A glutamate on a target loop, touched by two different heavy-chain loops, was the most distinctive residue of this site. The target was a DUF386 domain-containing protein from Planctomycetota (possibly just one domain of it), and the binder was an antibody Fv. All structures and binding effects here came from computation, and none was measured.

Target: MIIDRLSRAAQYRCLSPHISKAIDFITRADVETLACGEYELDGRSVYGIVQEYDTILSGENQLSRGTWEAHRKYIDLQLVVSGREGIGWADISTLAAGDYNSQQDFMPLVGDGHVLTLVAGSFMLLYPWDGHMPRLAVGEPEHVRKVVVKITYEDSSRG

Starting Fv: VH: QVQLQQSGAELARPGASVKLSCKASGYSFSDSTINWVKQRTGQGLEWIGEISLFFDLIYYNEKFKGKATLTADKSSSTAYMQLSSLTSEDSAVYFCTRRRRLTSSGKLPREYWGQGTLVTVSA VL: QAVVTQESALTTSPGETVTLTCRSSTGAVTALDGANWVQEKPDHLFTGLIGGTSNRLPGVPARFSGSLIGDKAALTITGAQTEDEAIYFCALRYSTTLVFGGGTKLTVL

This is the structural model for those sequences.
């Protein structure tokens, strides 16, 4: 897992060509004014999603009331454009995994972890071993504008 | 009330440099994204670059890298553009624009334009 | 380098619907190009109209709309008014670079 500010995002281009394309998207000068929807950056290998929603699950015990998730096909690069969002994080080895849904690239998880706060201009890079729980309120629920880039994960250990 | 006040006309010799200013008033300067645009007489607009004060990002049109340098001074709420190694091709009116970062209300920001600064490079 | 092409001039009448277009030299215009539209009136009076292809900016009259039509971005003025006589620039984003078209002079007679 990586968490950083948009002003320092360029240093992570070296991680892969696909991550470099994702970083180009989140560092666009017009990222704040893009319409909600999907954007193909390299077909379905790298695509962006611009979305808006209200955060939920305010107060203590947020992580026991939400659903943990992880992905196998895609790395997530998640940018908060406006508002604030809490994201639960834990390594999947510390969580109890449910069944993986290959159609949705979704694995539900149960357990505990840490809440990380993303303010506007902050991003996270979440690999398949990063269990996470998005949409958490930071204090009171608030409206957020978010960009998620789905980046195909290539693991040479997967035959 | 939001306003952008640009510096006065510049008359310069070839090879010199000029520094144009764009003073902003109204909402917090640190919430600003400032663009710079060139317009030659009887021609269209060219985008020079952008500075995002909230995200701490600066973008340049490749054509203007090495020609233009964008800076800002938060204490005076002023953005600057320096043009170096001037030639007759740099004679134009230069505009700054300003928009606020997207707020949590989800409303799109207004775009404000300065009055322009005429730069004349003598042959 | 990418070139953005607009009609040089168009003429319309009050109450008519007019559509200005914006074409890219690199291919079809898509939502990823983030088309912007700006109005210039005499004495360098600029007003941003549309951002992100179709998003009307605050304070812009509802008669202005942005869209994609075929391979082009479009600005449509539904029920043109005499005060809409102006030069209209579109801009497309190519990666980090914004490129303006040559502008369309709209005359309303």

HC and LC mark the binder's heavy and light chains, each numbered sequentially; residues without either prefix are the target's. The glutamate was E32, which lay against HC F55 and HC L102. Nearby, HC Y59 covered T27 through A29, LC R93 paired with D30, and LC L32 rested on F25, Y39 and L41. Each trial was built on the best design so far, the baseline, and compared with it.

In the first trial, the HC R101K variant was predicted to bind about as strongly as the baseline. The arginine in CDR-H3 had only grazed E32, while the lysine packed against it. Both are long and positively charged, which may be why they seemed interchangeable beside a glutamate. The arginine stayed.

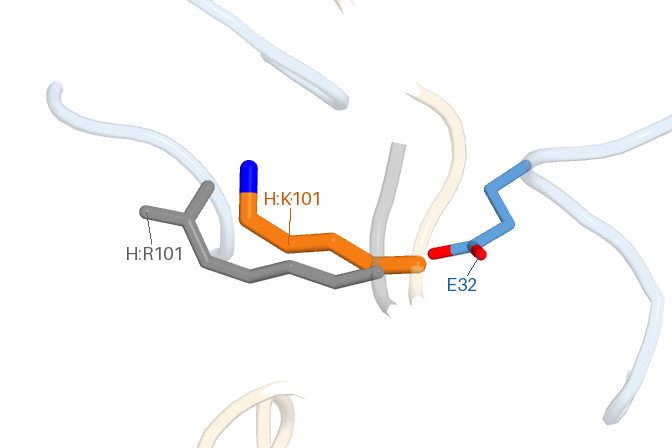
HC R101K beside target E32, with the old side chain in gray, the new one in orange and target residues in blue. Dashes in these pictures mark polar contacts in a single prediction; only those that persist from model to model count as bonds in the text.

LC L32Y on the target: a large predicted impairment. Besides packing on F25, Y39 and L41, this CDR-L1 leucine had hydrogen-bonded to R28 through its backbone. With tyrosine, the complex could not be modelled reliably. A bulky, rigid ring may not have fitted the space the leucine filled.

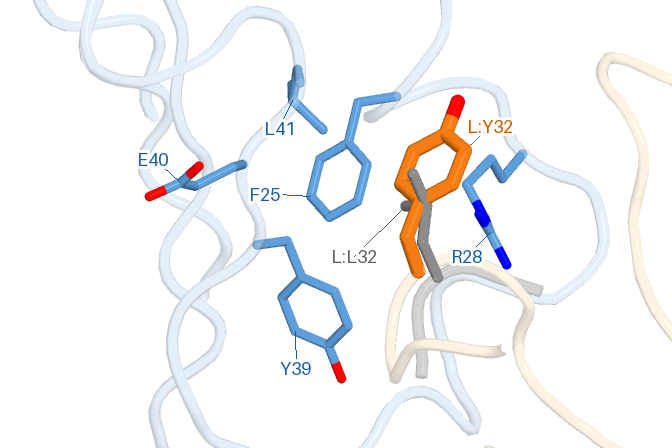
LC L32Y with target F25, R28, Y39, E40 and L41.

The next substitution was LC L32D, and the predicted outcome was a steep decline. Again no trustworthy pose emerged. Aspartate is short and charged, so it presumably gave up the hydrophobic packing and was costly to bury. Leucine remained in the baseline.

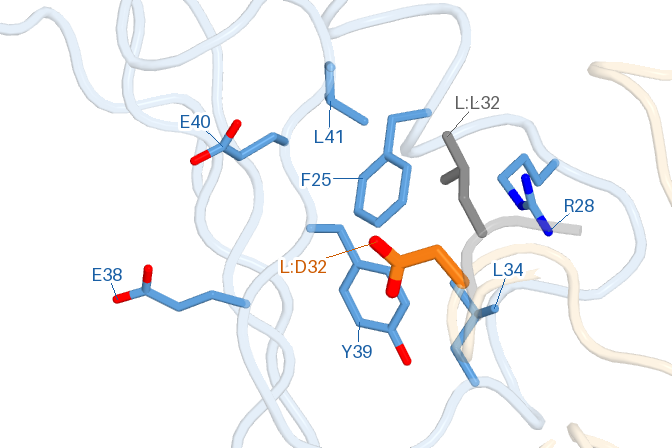
LC L32D laid onto the earlier design's pose, with target residues including F25, R28, Y39 and L41.

The HC R101Y variant was expected to bind far less strongly. Its placement on the target was uncertain, and the arginine's faint contact with E32 hardly explained so large a drop. Since lysine had been tolerated, the position may have needed positive charge, flexibility or both.

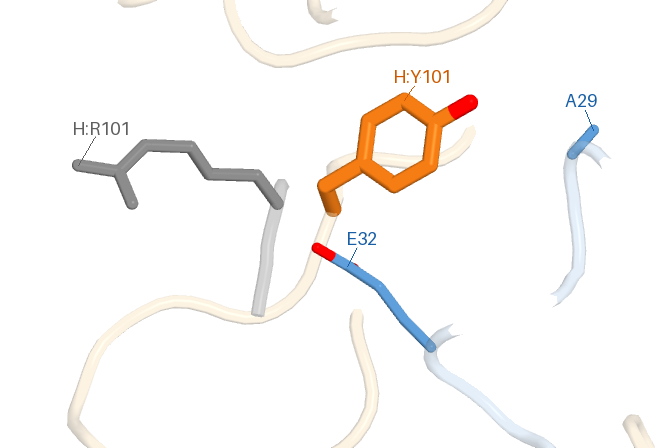
HC R101Y near target A29 and E32.

LC G52D on the target: a predicted impairment. The CDR-L2 glycine had just brushed T33, whereas the aspartate packed on it and hydrogen-bonded to it. HC R101 also gained a salt bridge to E32 and a hydrogen bond to the V81 backbone, and LC L32 packed on R28. However, the new carboxylate sat close to D30, and that repulsion plausibly outweighed the gains.

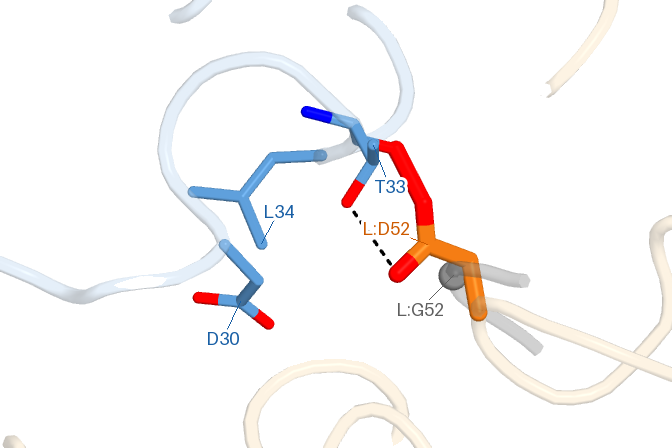
LC G52D with target D30, T33 and L34.

The binder then received LC R93T, and predicted binding fell sharply. The CDR-L3 arginine had packed on D30 and formed a salt bridge with it, despite lying near the like-charged R28. Threonine left no dependable pose. It has neither the reach nor the charge for that bridge, which was likely worth more than any relief from R28.

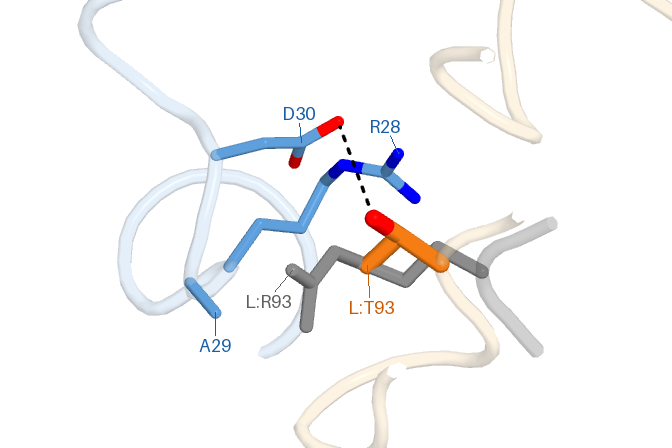
LC R93T with target R28, A29 and D30.

The HC D56E variant was predicted to bind more strongly, and it became the baseline. This CDR-H2 position made only glancing contact with S7, both before and after. The substitution kept the charge and added one methylene, and the contacts did not explain the gain.

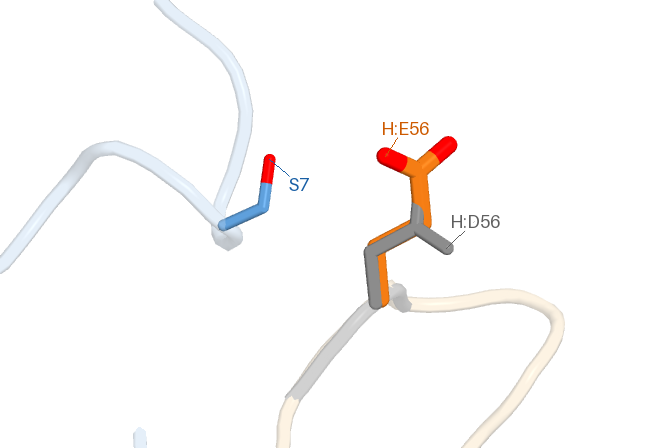
HC D56E next to target S7.

HC F55Y with HC L102I on the target: a predicted impairment. In CDR-H2, the tyrosine kept the phenylalanine's packing on L6 and G121, traded packing on E32 for a hydrogen bond, and added another to the V81 backbone. In CDR-H3, the isoleucine kept the leucine's packing and backbone hydrogen bond at E32 but lost S82 and R145. Elsewhere, HC E50 replaced HC Y59 against A29, and LC R93 packed on R28. Isoleucine's earlier branch point may have shortened its reach, but neither substitution was tested alone, and both were dropped.

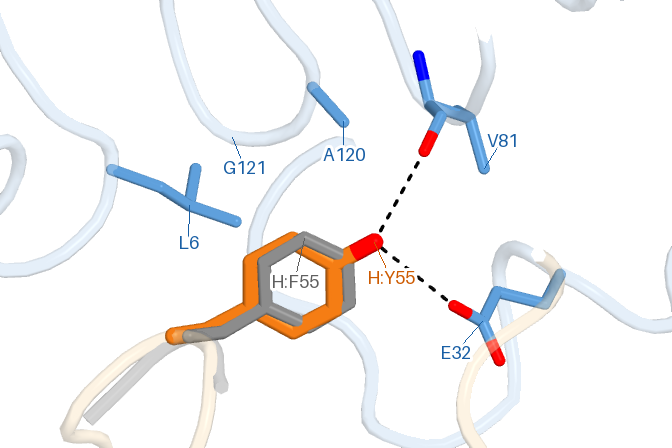
HC F55Y with target L6, E32, V81, A120 and G121.

Two substitutions were made in CDR-L1, LC L32M and LC D33N, and the predicted outcome was an improvement. In the current baseline, the leucine packed on F25 and Y39. Methionine reached L41 as well and kept the backbone hydrogen bond to R28. The aspartate had skimmed R28, while the asparagine made no consistent contact. A flexible hydrophobic chain may have suited this patch where tyrosine and aspartate had not, or shedding a negative charge near an acidic surface may have helped. The credit could not be divided, and both were carried forward.

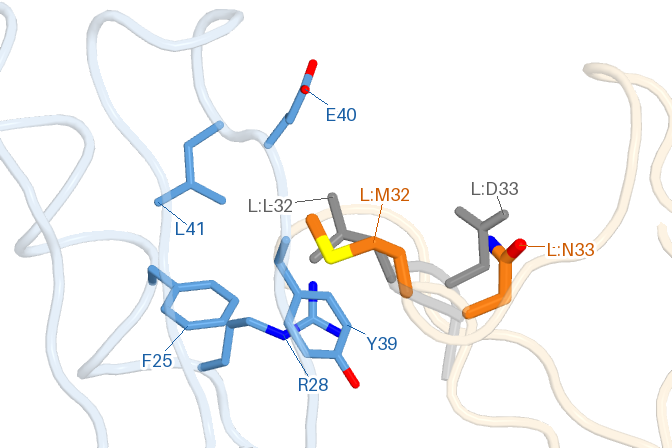
LC L32M and LC D33N with target F25, R28, Y39, E40 and L41.

The variant with HC L57I and HC L102H was expected to bind much less strongly. In CDR-H2, isoleucine packed on L6 and S7 just as leucine had. The histidine still touched E32 but lost the backbone hydrogen bond and the packing on S82 and R145, although HC R101 picked up bonds to E32 and the V81 backbone. The losses made the more polar histidine the likelier cause, without proving it.

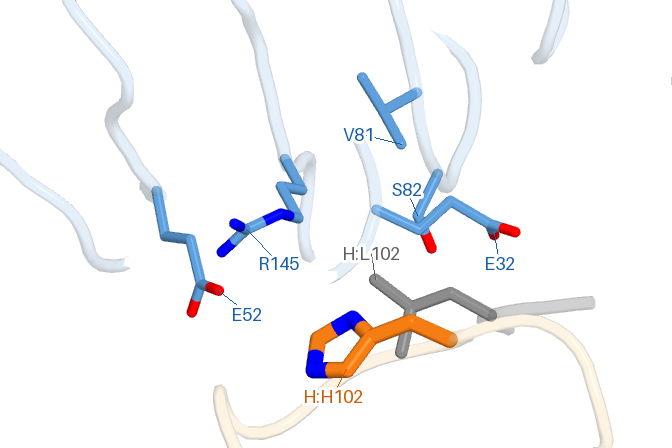
HC L102H with target E32, E52, V81, S82 and R145.

HC F54L with HC L102M on the target: a large predicted impairment. The CDR-H2 phenylalanine had packed on A120, whereas the smaller leucine only brushed R5 and A120. Methionine kept S82, R145 and the backbone hydrogen bond to E32 but no longer packed on E32. HC L57 also lost L6 and HC Y59 lost R28, while HC E50 gained A29 and HC R99 gained T33. This suggested a loosened CDR-H2, though either substitution could have been responsible.

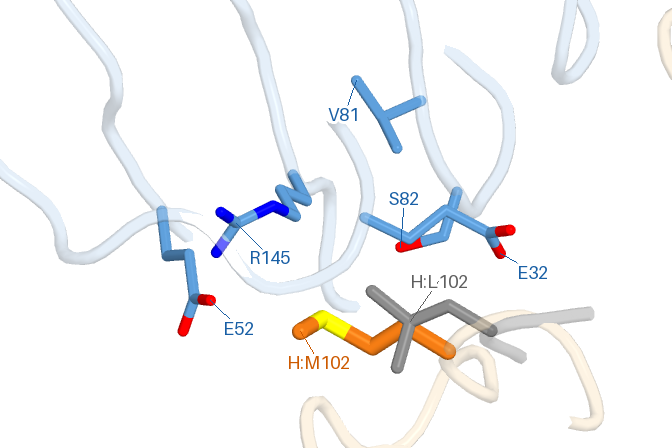
HC L102M with target E32, E52, V81, S82 and R145.

The next trial introduced LC G34S, and predicted binding declined. The CDR-L1 glycine had made marginal contact with D30, and serine hydrogen-bonded to it. Meanwhile, HC L102 came away from S82 and LC A31 from Y39. Even a small side chain here may have nudged the binder out of position.

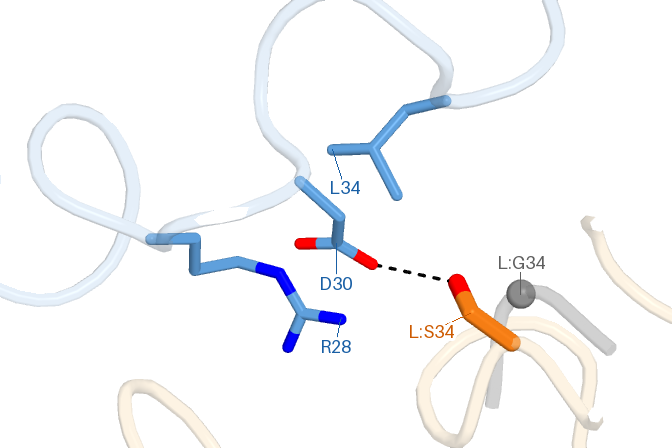
LC G34S with target R28, D30 and L34.

The LC G51Q variant was predicted to bind more strongly, and it became the baseline. This framework glycine beside CDR-L2 had no regular contact with the target. Glutamine packed on T33, and HC R99 gained a salt bridge to E32. It likely filled spare room near T33 without the negative charge that LC G52D had brought next door.

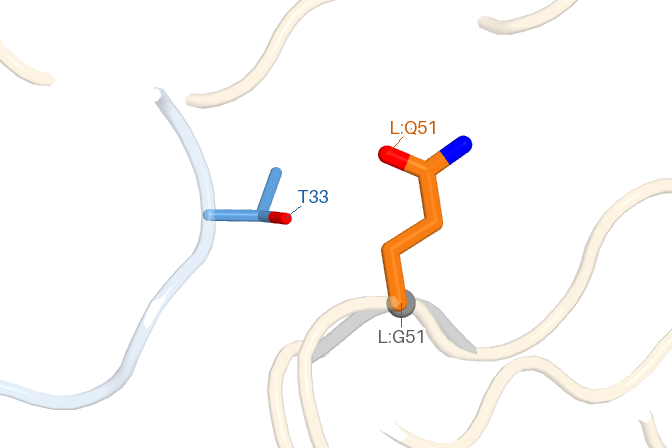
LC G51Q beside target T33.

HC R101N with LC G34K on the target: a large predicted impairment. The arginine had lightly touched E32 and A120, and the glycine D30, but the variant gave no credible pose. Asparagine removed a positive charge, and lysine added bulk where even serine had fared poorly, so either could have done the damage.

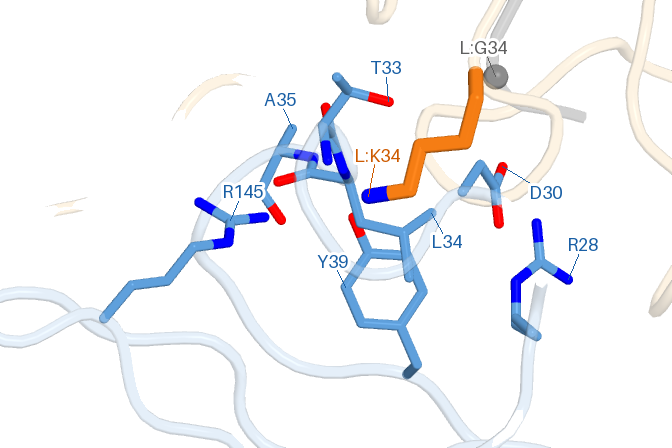
LC G34K laid onto the earlier design's pose, with target residues including R28, D30, T33 and L34.

The best design overall carried HC D56E, LC L32M, LC D33N and LC G51Q. It was predicted to bind far better than the start, and its interface was modelled with confidence.

Final Fv: VH: QVQLQQSGAELARPGASVKLSCKASGYSFSDSTINWVKQRTGQGLEWIGEISLFFELIYYNEKFKGKATLTADKSSSTAYMQLSSLTSEDSAVYFCTRRRRLTSSGKLPREYWGQGTLVTVSA VL: QAVVTQESALTTSPGETVTLTCRSSTGAVTAMNGANWVQEKPDHLFTGLIQGTSNRLPGVPARFSGSLIGDKAALTITGAQTEDEAIYFCALRYSTTLVFGGGTKLTVL

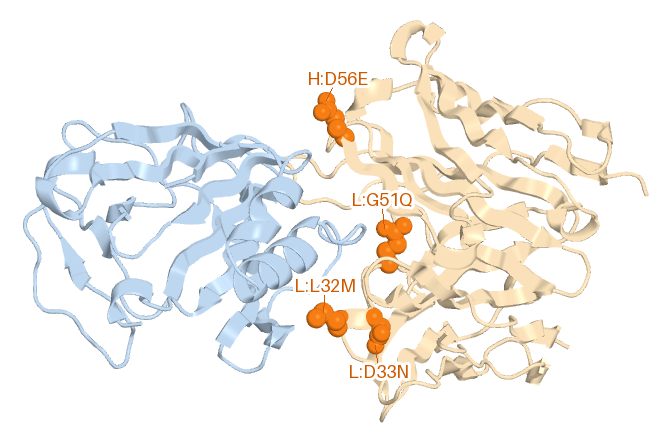
The whole final complex, with the target in pale blue, the binder in pale orange and the side chains that differ from the start as orange spheres.

For this target, the predictions favored positive charges paired with the acidic loop: LC R93 on D30 and HC R99 on E32, with arginine or lysine alongside at HC 101. They favored a non-aromatic hydrophobic residue at LC 32, which in the final model packed on Y39 and bonded to R28 through its backbone. T33 suited neutral amides, with LC Q51 against it and LC N55 bonded to its backbone.

The heavy chain supplied broad packing: HC F54 on A120, HC F55 on L6, E32 and G121, HC L57 on L6 and S7, HC Y59 along T27 to A29, and HC L102 across E32, S82 and R145. Every variant that replaced HC L102 did worse, though always with a second substitution. Glutamate was preferred to aspartate at HC 56, for unclear reasons.

The predictions argued against tyrosine or aspartate at LC 32, tyrosine at HC 101, threonine at LC 93, an acid at LC 52 near D30, and growing LC G34. New hydrogen bonds were a poor guide when they came with charge repulsion or lost packing.